Target, a bacterial aminopeptidase: MPDRAHHHPVDPELLPGARNAIDTCLRLKPQERITIITDTVTRGIAGALQSEVERVGSDYSLFVLEHHARRPLKYMPEIILDDLALSQVSIFAAQSQPGDLSARTQMTNVVNRHHIRHAHMVNINRQIMLEGMRADFCAVDELSQRLV

Starting design, a 93-residue helical minibinder: HLSLSEQLDEALRIARENPRNYQIVESVLFFYATVIAQLARTNPRAAAEIQKILQRAIDTFDEVQRTGSEELMEEVLRLMEEIRELLKEAIRQ

Predicted complex (target, then binder):
């Protein structure tokens, strides 16, 4: 079951970075569905993202990894991969852990097979979210995924 | 702009120059995983074969992360070289 619960308390300082991710980087549309994957440590940032998704009006699911499996994840939980396959947009906003590369690879395979617009926000933290308001947040995310 | 083939080469060079920086090596492995996932859209059989080699590299890298073994890291890097060559060949087709 997704962890789409009641609203997580939102730190207003995170909202501009979250809006940039949702509106500028991902260009989420109200008719699109988005899957948000996060962890306990990153839940506050995911809450800001969730708030911005609700503002746009899109259907969404949110998963907190620790609620679905022990970490480090060897495999991504099937319920998460199945949910991801239903969405047009997705966010992975969580800390990496040693040994979780296979699980993230499973996610990437689903993302590419279904042509999902995906933000890979690995090891995102408060400082990055705040500084993203002053820099091109999309460019920072792309650099994190590329080694050029 | 670097071509995909040039990006594959550059990624491996960076990993080889930084074998004690596990975050860098992990990032390169993940980059290769994304390229394999894209290949699966047009050449699923080649992608499936290369994925098996990637899984061996990932499993070996998991052991490096547990043990700090330089010998196993050398094996990870050799497997990444094999993946790079297979990806470059598959992309030319």
């Amino acid at each position: 079951m997704p962890d789409r619960a009641h609203h997580h308390p939102v730190d207003p300082e995170l909202l501009p970075g979250a809006r940039n991710a949702i509106d500028t980087c991902l260009r989420l549309k109200p008719q699109e569905r988005i899957t948000i994957i996060t962890d306990t440590v990153t839940r506050g940032i995911a809450g800001a993202l969730q708030s911005e998704v609700e503002r746009v009006g899109s259907d969404y699911s949110l998963f907190v990894l620790e609620h679905h499996a022990r970490r480090p994840l060897k495999y991504m939980p099937e319920i998460i991969l199945d949910d991801l396959a239903l969405s047009q947009v997705s966010i992975f906003a969580a800390q990496s852990q040693p040994g979780d590369l296979s699980a993230r690879t499973q996610m990437t395979n689903v993302v590419n097979r279904h042509h999902i617009r995906h933000a890979h926000m690995v090891n995102i933290n408060r400082q990055i979210m705040l500084e993203g308001m002053r820099a091109d947040f999309c460019a920072v995310d792309e650099l994190s995924q590329r080694l050029v | 702009h670097l071509s995909l083939s040039e990006q594959l080469d550059e990624a491996l060079r960076i990993a080889r120059e930084n074998p004690r920086n596990y975050q860098i090596v992990e990032s390169v492995l993940f980059f290769y995983a994304t390229v394999i996932a894209q290949l699966a859209r047009t050449n699923p059989r080649a992608a499936a074969e290369i994925q098996k080699i990637l899984q061996r590299a990932i499993d070996t890298f998991d052991e490096v992360q547990r043990t700090g073994s330089e010998e196993l890291m050398e094996e990870v890097l050799r497997l990444m070289e094999e993946i790079r060559e297979l990806l470059k060949e598959a992309i030319r087709q």

The site centered on a target helix that presented Leu101, Ser102, Arg104, Thr105, Thr108, Asn109 and Asn112. Around it lay His120, on a strand, and loops carrying Pro98 to Asp100, His115, Asn123 and Glu142 to Ser144. All structures and outcomes described here were computed, and none was measured.

In the starting model, binder helix 2 ran along this surface, from Glu26 beside target Arg104 to Arg41 against target His115. Between them, binder Phe30 lay against target Leu101, Arg104, Thr108 and His120. Helix 3 reached target Pro98, Leu101 and Ser102, and its Asp59 and Asp62 formed salt bridges with target Lys74. Every mutation below was made in the binder, on the running best of the time.

## Candidate 1

Ile24Leu + Gln65Leu sharply decreased predicted affinity. Ile24, in helix 2, had no persistent target contact, while Gln65, in helix 3, rested on target Pro98. The variant could not be placed reliably on the target. Leucine is a plausible partner for a proline ring, so the original contacts offered no clear explanation.

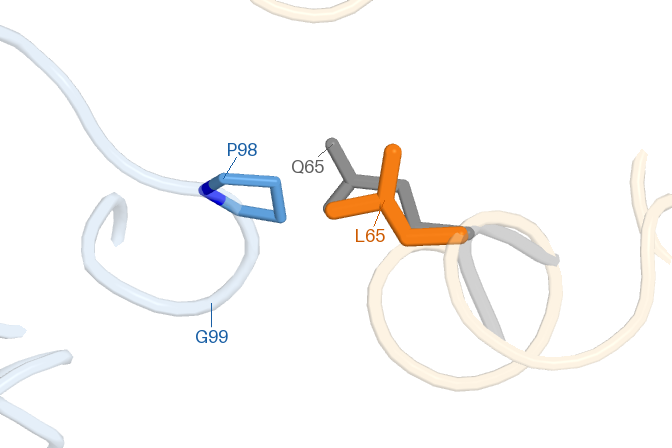
Gln65Leu near target Pro98 and Gly99, overlaid on the earlier pose, with the old side chain gray, the new one orange and target residues blue. Each close-up shows one of several predicted models, with close polar atoms joined by dashes; the text follows the consensus of the predictions, so the two can differ.

## Candidate 2

Gln23Thr + Ile58Asp was predicted to be severely damaging. Gln23, in helix 2, had only grazed target Asn123, but Ile58, in helix 3, had helped cover target Leu101. No dependable binding mode emerged. Burying a carboxylate against a leucine is costly, which made Asp58 the likelier cause, though it was not tested alone.

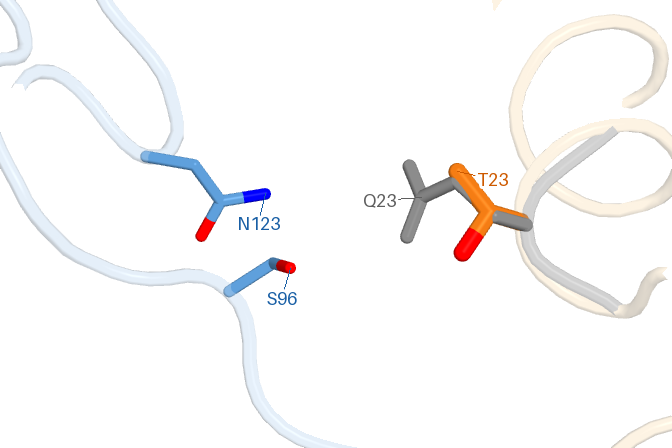
Gln23Thr near target Ser96 and Asn123, overlaid on the earlier pose.

## Candidate 3

Leu29Trp + Arg41Asn greatly underperformed the starting design in silico. Both positions lay in helix 2, Leu29 against target Leu101 and Arg41 against target His115, and the variant's placement was uncertain. Tryptophan may have crowded the former contact, or the short asparagine may have failed to reach the latter.

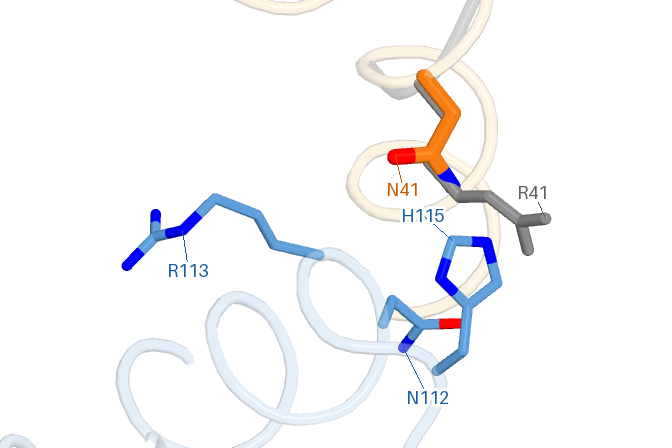
Arg41Asn near target Asn112, Arg113 and His115, overlaid on the earlier pose.

## Candidate 4

Ile14Phe + Gln38Arg increased predicted affinity and became the running best. In helix 2, Gln38 had merely brushed target Asn112. Arg38 hydrogen-bonded to that residue and to the backbone of target Ser144, and lay against Ser144 and Gln145. In helix 1, Phe14 gave up the marginal contact of Ile14 with target Leu147.

Arginine's reach and hydrogen-bond donors seemed to suit this polar edge. However, the binder also shifted on the target, and Phe14 could have contributed indirectly.

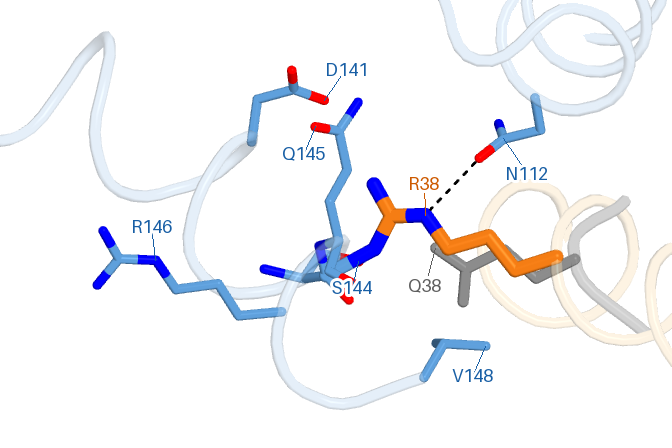
Gln38Arg near target Asn112, Ser144 and Gln145.

## Candidate 5

With Glu26Lys + Ser27Glu, predicted affinity fell steeply. Glu26 had touched target Leu101 and formed a salt bridge with Arg104, despite the like charge of target Asp100 nearby. Its helix 2 neighbor Ser27 had no stable contact. The variant adopted no well-defined pose, plausibly because lysine replaced attraction to Arg104 with repulsion.

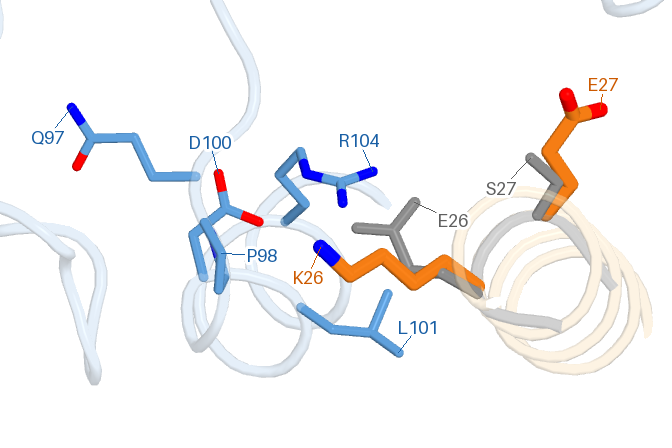
Glu26Lys + Ser27Glu near target Asp100, Leu101 and Arg104, overlaid on the earlier pose.

## Candidate 6

Arg38Leu + Asp62Leu was predicted to be highly damaging. Leucine could reproduce neither the hydrogen bonds from Arg38 to target Asn112 and Ser144 nor the salt bridge from Asp62 to target Lys74. The modelled complex became unreliable, and the effects of the two mutations could not be separated.

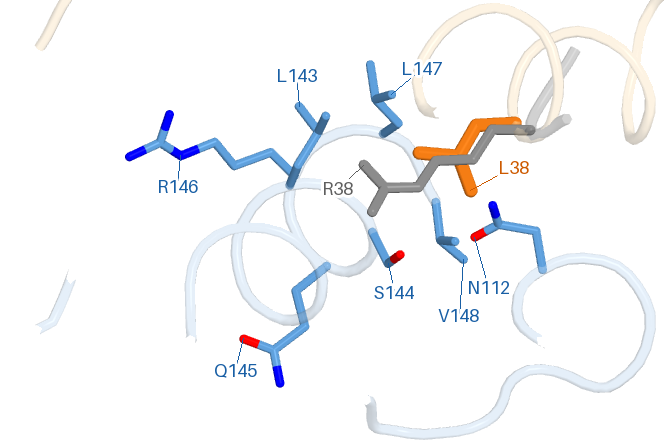
Arg38Leu near target Asn112, Ser144 and Gln145.

## Candidate 7

Phe30Tyr + Arg38Gln underperformed the running best in silico. Tyr30 kept the contacts of phenylalanine and added a hydrogen bond to target Thr108. Gln38 still lay against target Asn112 but lost the hydrogen bonds of arginine and its contact with the Ser144 loop. Binder Asp59 and Asp62 also parted from target Lys74. The added hydrogen bond evidently did not offset the other changes, and a hydroxyl in an enclosed position may itself have carried a cost.

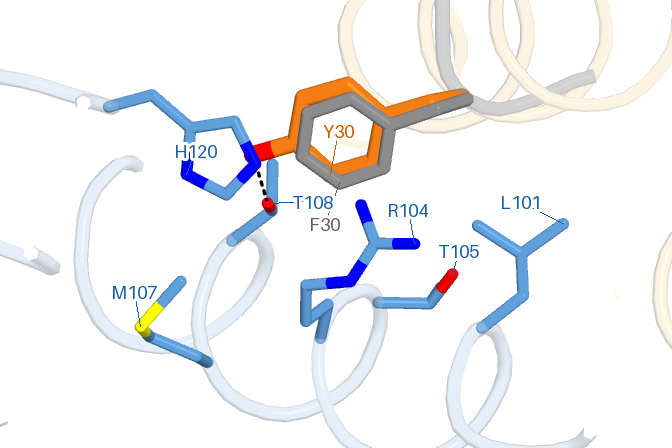
Phe30Tyr among target Leu101, Arg104, Thr108 and His120.

## Candidate 8

Glu26Asp + Arg38Gln was predicted to be advantageous and became the running best, retaining Phe14. Asp26 preserved the salt bridge with target Arg104 and stayed close to Asp100, but no longer touched Leu101. Gln38 only skimmed target Asn112 and Leu147, and the salt bridges to target Lys74 disappeared again.

Because candidate 7 shared Arg38Gln and the Lys74 losses, the comparison pointed to positions 26 and 30. A shorter acid may have fitted better beside Arg104, although the contacts alone did not explain the gain.

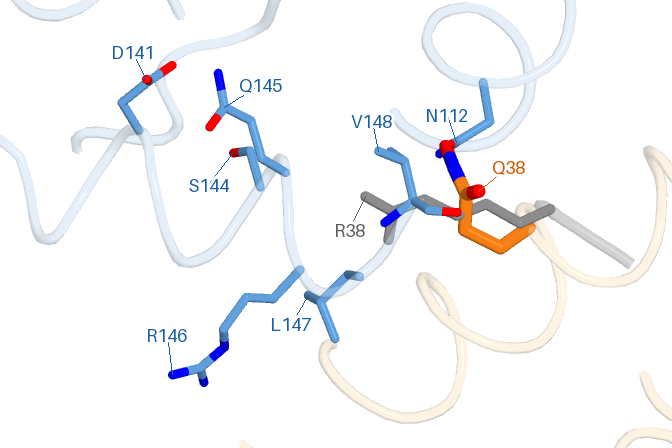
Arg38Gln near target Asn112, Ser144 and Leu147.

## Candidate 9

Ser27Glu + Gln38Arg outperformed the running best in silico and replaced it, with Phe14 and Asp26 carried forward. Glu27, like serine, made no lasting target contact. Arg38 settled against target Asn112 more fully than glutamine had, without regaining its earlier hydrogen bonds. That closer fit may have helped, as may an indirect effect of Glu27. The acceptance of Glu27 here also suggested that Lys26 had been the main liability in candidate 5.

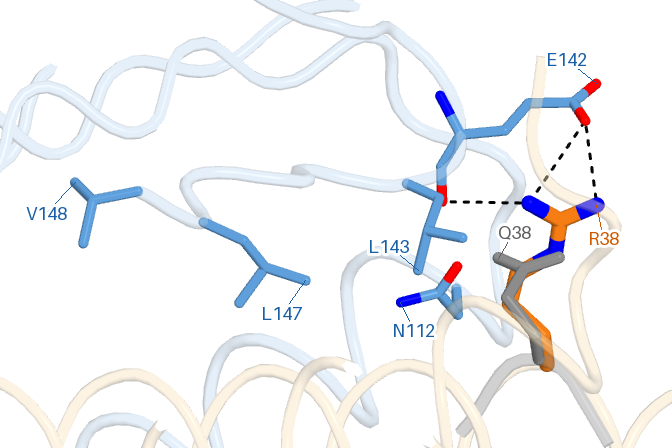
Gln38Arg near target Asn112, Leu143 and Leu147.

## Candidate 10

Arg38Lys + Arg41Tyr decreased predicted affinity. Lys38 hydrogen-bonded to target Asn112 and reached Ser144. In the running best, Arg41 lay against target Asn112 and His115 and hydrogen-bonded to the side chain and backbone of Asn112. Tyr41 kept the backbone bond and added bonds to His115 and the Arg113 backbone, but lost the Asn112 side chain.

Further along helix 2, Thr34 lost a hydrogen bond to target Thr108. The new bonds at the edge may therefore have come at the expense of the central fit.

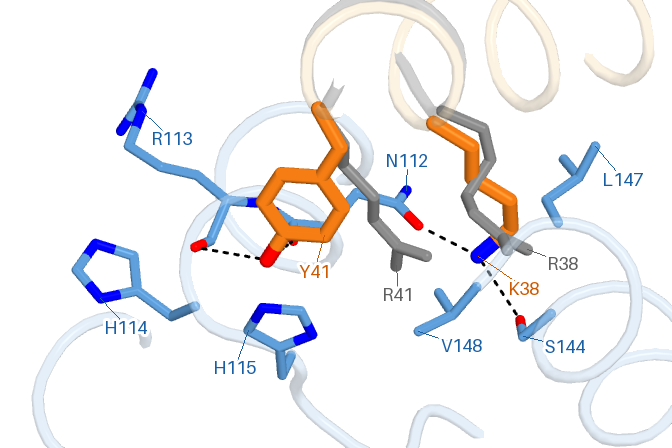
Arg38Lys + Arg41Tyr near target Asn112, Arg113, His115 and Ser144.

## Candidate 11

A large decrease in predicted affinity followed Asp26Asn + Arg41Pro, and no convincing complex was obtained. Asparagine removed the charge that paired with target Arg104. Proline removed the side chain that engaged target Asn112 and His115 and, lacking a backbone NH, could also have distorted helix 2. Either might have been enough.

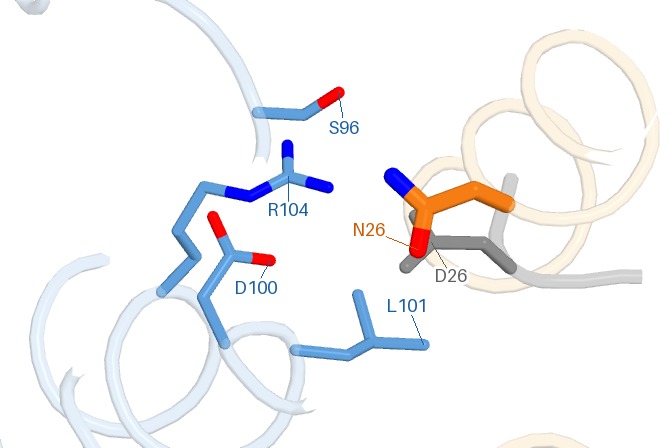
Asp26Asn near target Asp100, Leu101 and Arg104.

## Candidate 12

Leu54Thr + Gln65Ile fell far short of the running best in silico. Leu54 had lightly touched target Thr105, and Gln65 had rested on target Pro98. The variant's position on the target was unresolved, which such modest contacts did not readily explain. Both new residues are beta-branched and may have disturbed helix 3, and threonine may also have weakened the binder's internal packing.

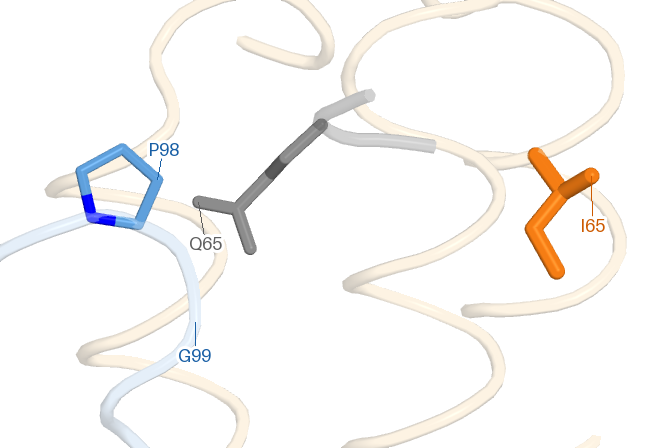
Gln65Ile near target Pro98 and Gly99, overlaid on the earlier pose.

## Candidate 13

Gln7Glu + Gln65Trp was predicted to be tolerated, with essentially no change, and was not carried forward. In helix 1, where Gln7 had made no regular contact, Glu7 lay against target Leu143 and formed a salt bridge with Arg146. Trp65 kept the contact with target Pro98, and binder Gln23 gained a hydrogen bond to target Ser96.

Exposed polar interactions compete with water, which may be why these added no net benefit. The result also argued against bulk or hydrophobicity at position 65 as the sole problem in candidates 1 and 12.

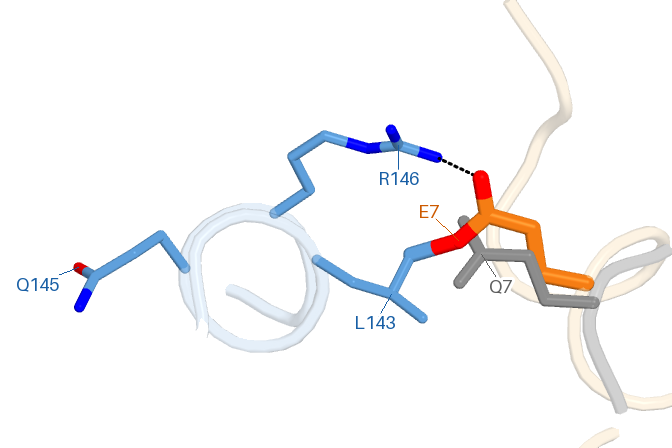
Gln7Glu near target Leu143, Gln145 and Arg146.

## Candidate 14

Arg38Asn + Gln55Arg was predicted to be damaging. Asn38 touched target Gln145 in place of Asn112. In helix 3, Gln55 had hydrogen-bonded to target Ser102, whereas Arg55 found no consistent partner. Binder Arg41 also traded its hydrogen bonds to target Asn112 for bonding to His115. The binder thus appeared to loosen its hold on both ends of the target helix.

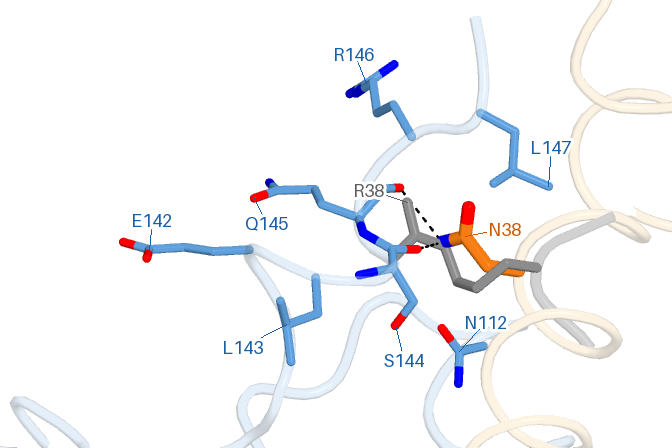
Arg38Asn near target Asn112, Ser144 and Gln145.

## Candidate 15

Leu29Trp + Leu54Ala greatly decreased predicted affinity. The original leucines had contacted target Leu101 and, faintly, Thr105, and the variant could not be positioned with confidence. As in candidate 3, tryptophan may have been too large beside Leu101. Alanine at position 54 could also have left a cavity within the binder.

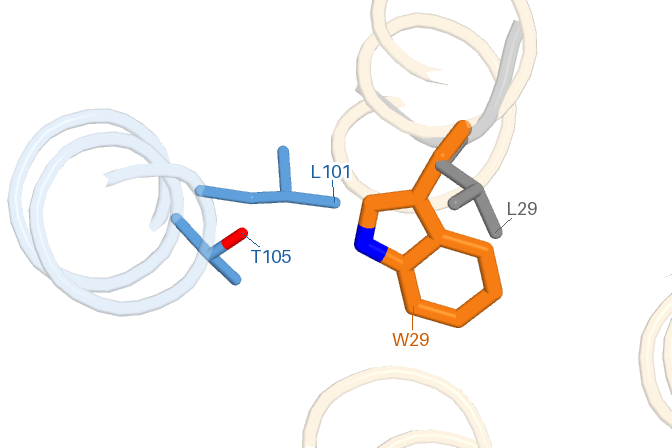
Leu29Trp near target Leu101 and Thr105.

## Candidate 16

Asp26Asn + Arg38Phe underperformed in silico by a wide margin and yielded no trustworthy pose. It removed the salt bridge to target Arg104 and put a nonpolar ring where arginine had met target Asn112. The result echoed both the loss of charge at position 26 in candidate 11 and the hydrophobic replacement at position 38 in candidate 6.

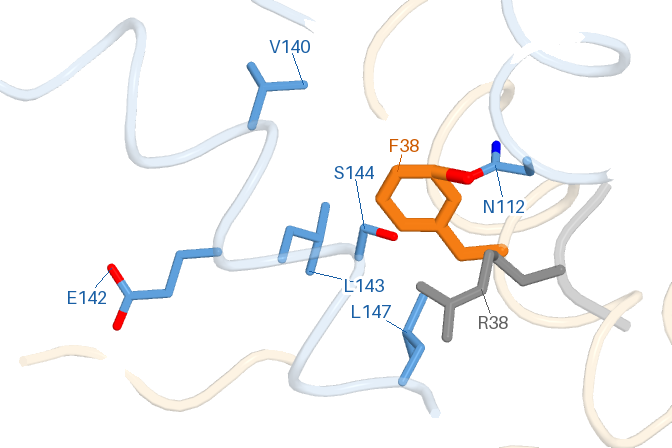
Arg38Phe near target Asn112, Leu143 and Ser144.

## The final design

Candidate 9 was the overall best. It differed from the start by Ile14Phe + Glu26Asp + Ser27Glu + Gln38Arg, had a confidently modelled interface, and far outperformed the starting design in silico.

Final sequence: HLSLSEQLDEALRFARENPRNYQIVDEVLFFYATVIARLARTNPRAAAEIQKILQRAIDTFDEVQRTGSEELMEEVLRLMEEIRELLKEAIRQ

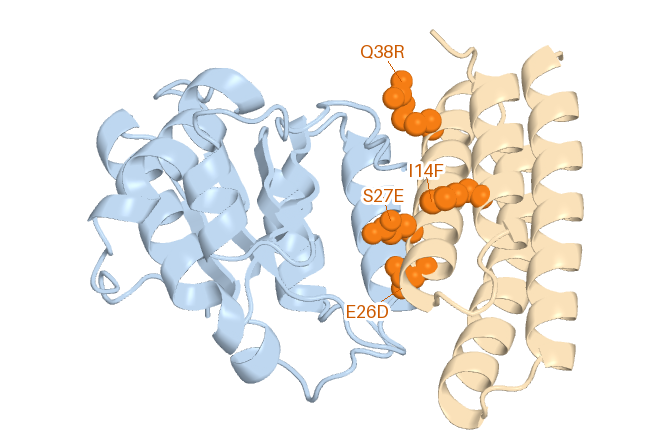
The final complex, with the target pale blue, the binder pale orange and the side chains that differ from the start as orange spheres.

## What the target wants from a binder

The predictions favored a nonpolar center flanked by polar anchors. Binder Leu29, Phe30 and Ile58 covered target Leu101, with Phe30 also meeting Arg104, Thr108 and His120. Small residues followed along the target helix: Ala33 at Thr105, Thr34 hydrogen-bonded to Thr108, and Ala37 at Asn109 and Asn112.

At one end, the favored designs kept an acid at binder position 26 opposite target Arg104, with aspartate in the best. At the other, Arg38 lay against target Asn112, while Arg41 hydrogen-bonded to it and touched His115. Glutamine was also workable at position 38. On helix 3, Gln55 hydrogen-bonded to target Ser102, and glutamine or tryptophan at position 65 could rest on Pro98. The salt bridges to target Lys74 appeared dispensable, and an added one to Arg146 brought no evident gain.

Because mutations came in pairs, the cautions remain inferences. The predictions disfavored losing the negative charge at binder position 26, placing tryptophan at 29 or an acid at 58, making 38 hydrophobic, shrinking Leu54, and replacing Arg41. They favored preserving the fit along the target helix over adding contacts at its margins.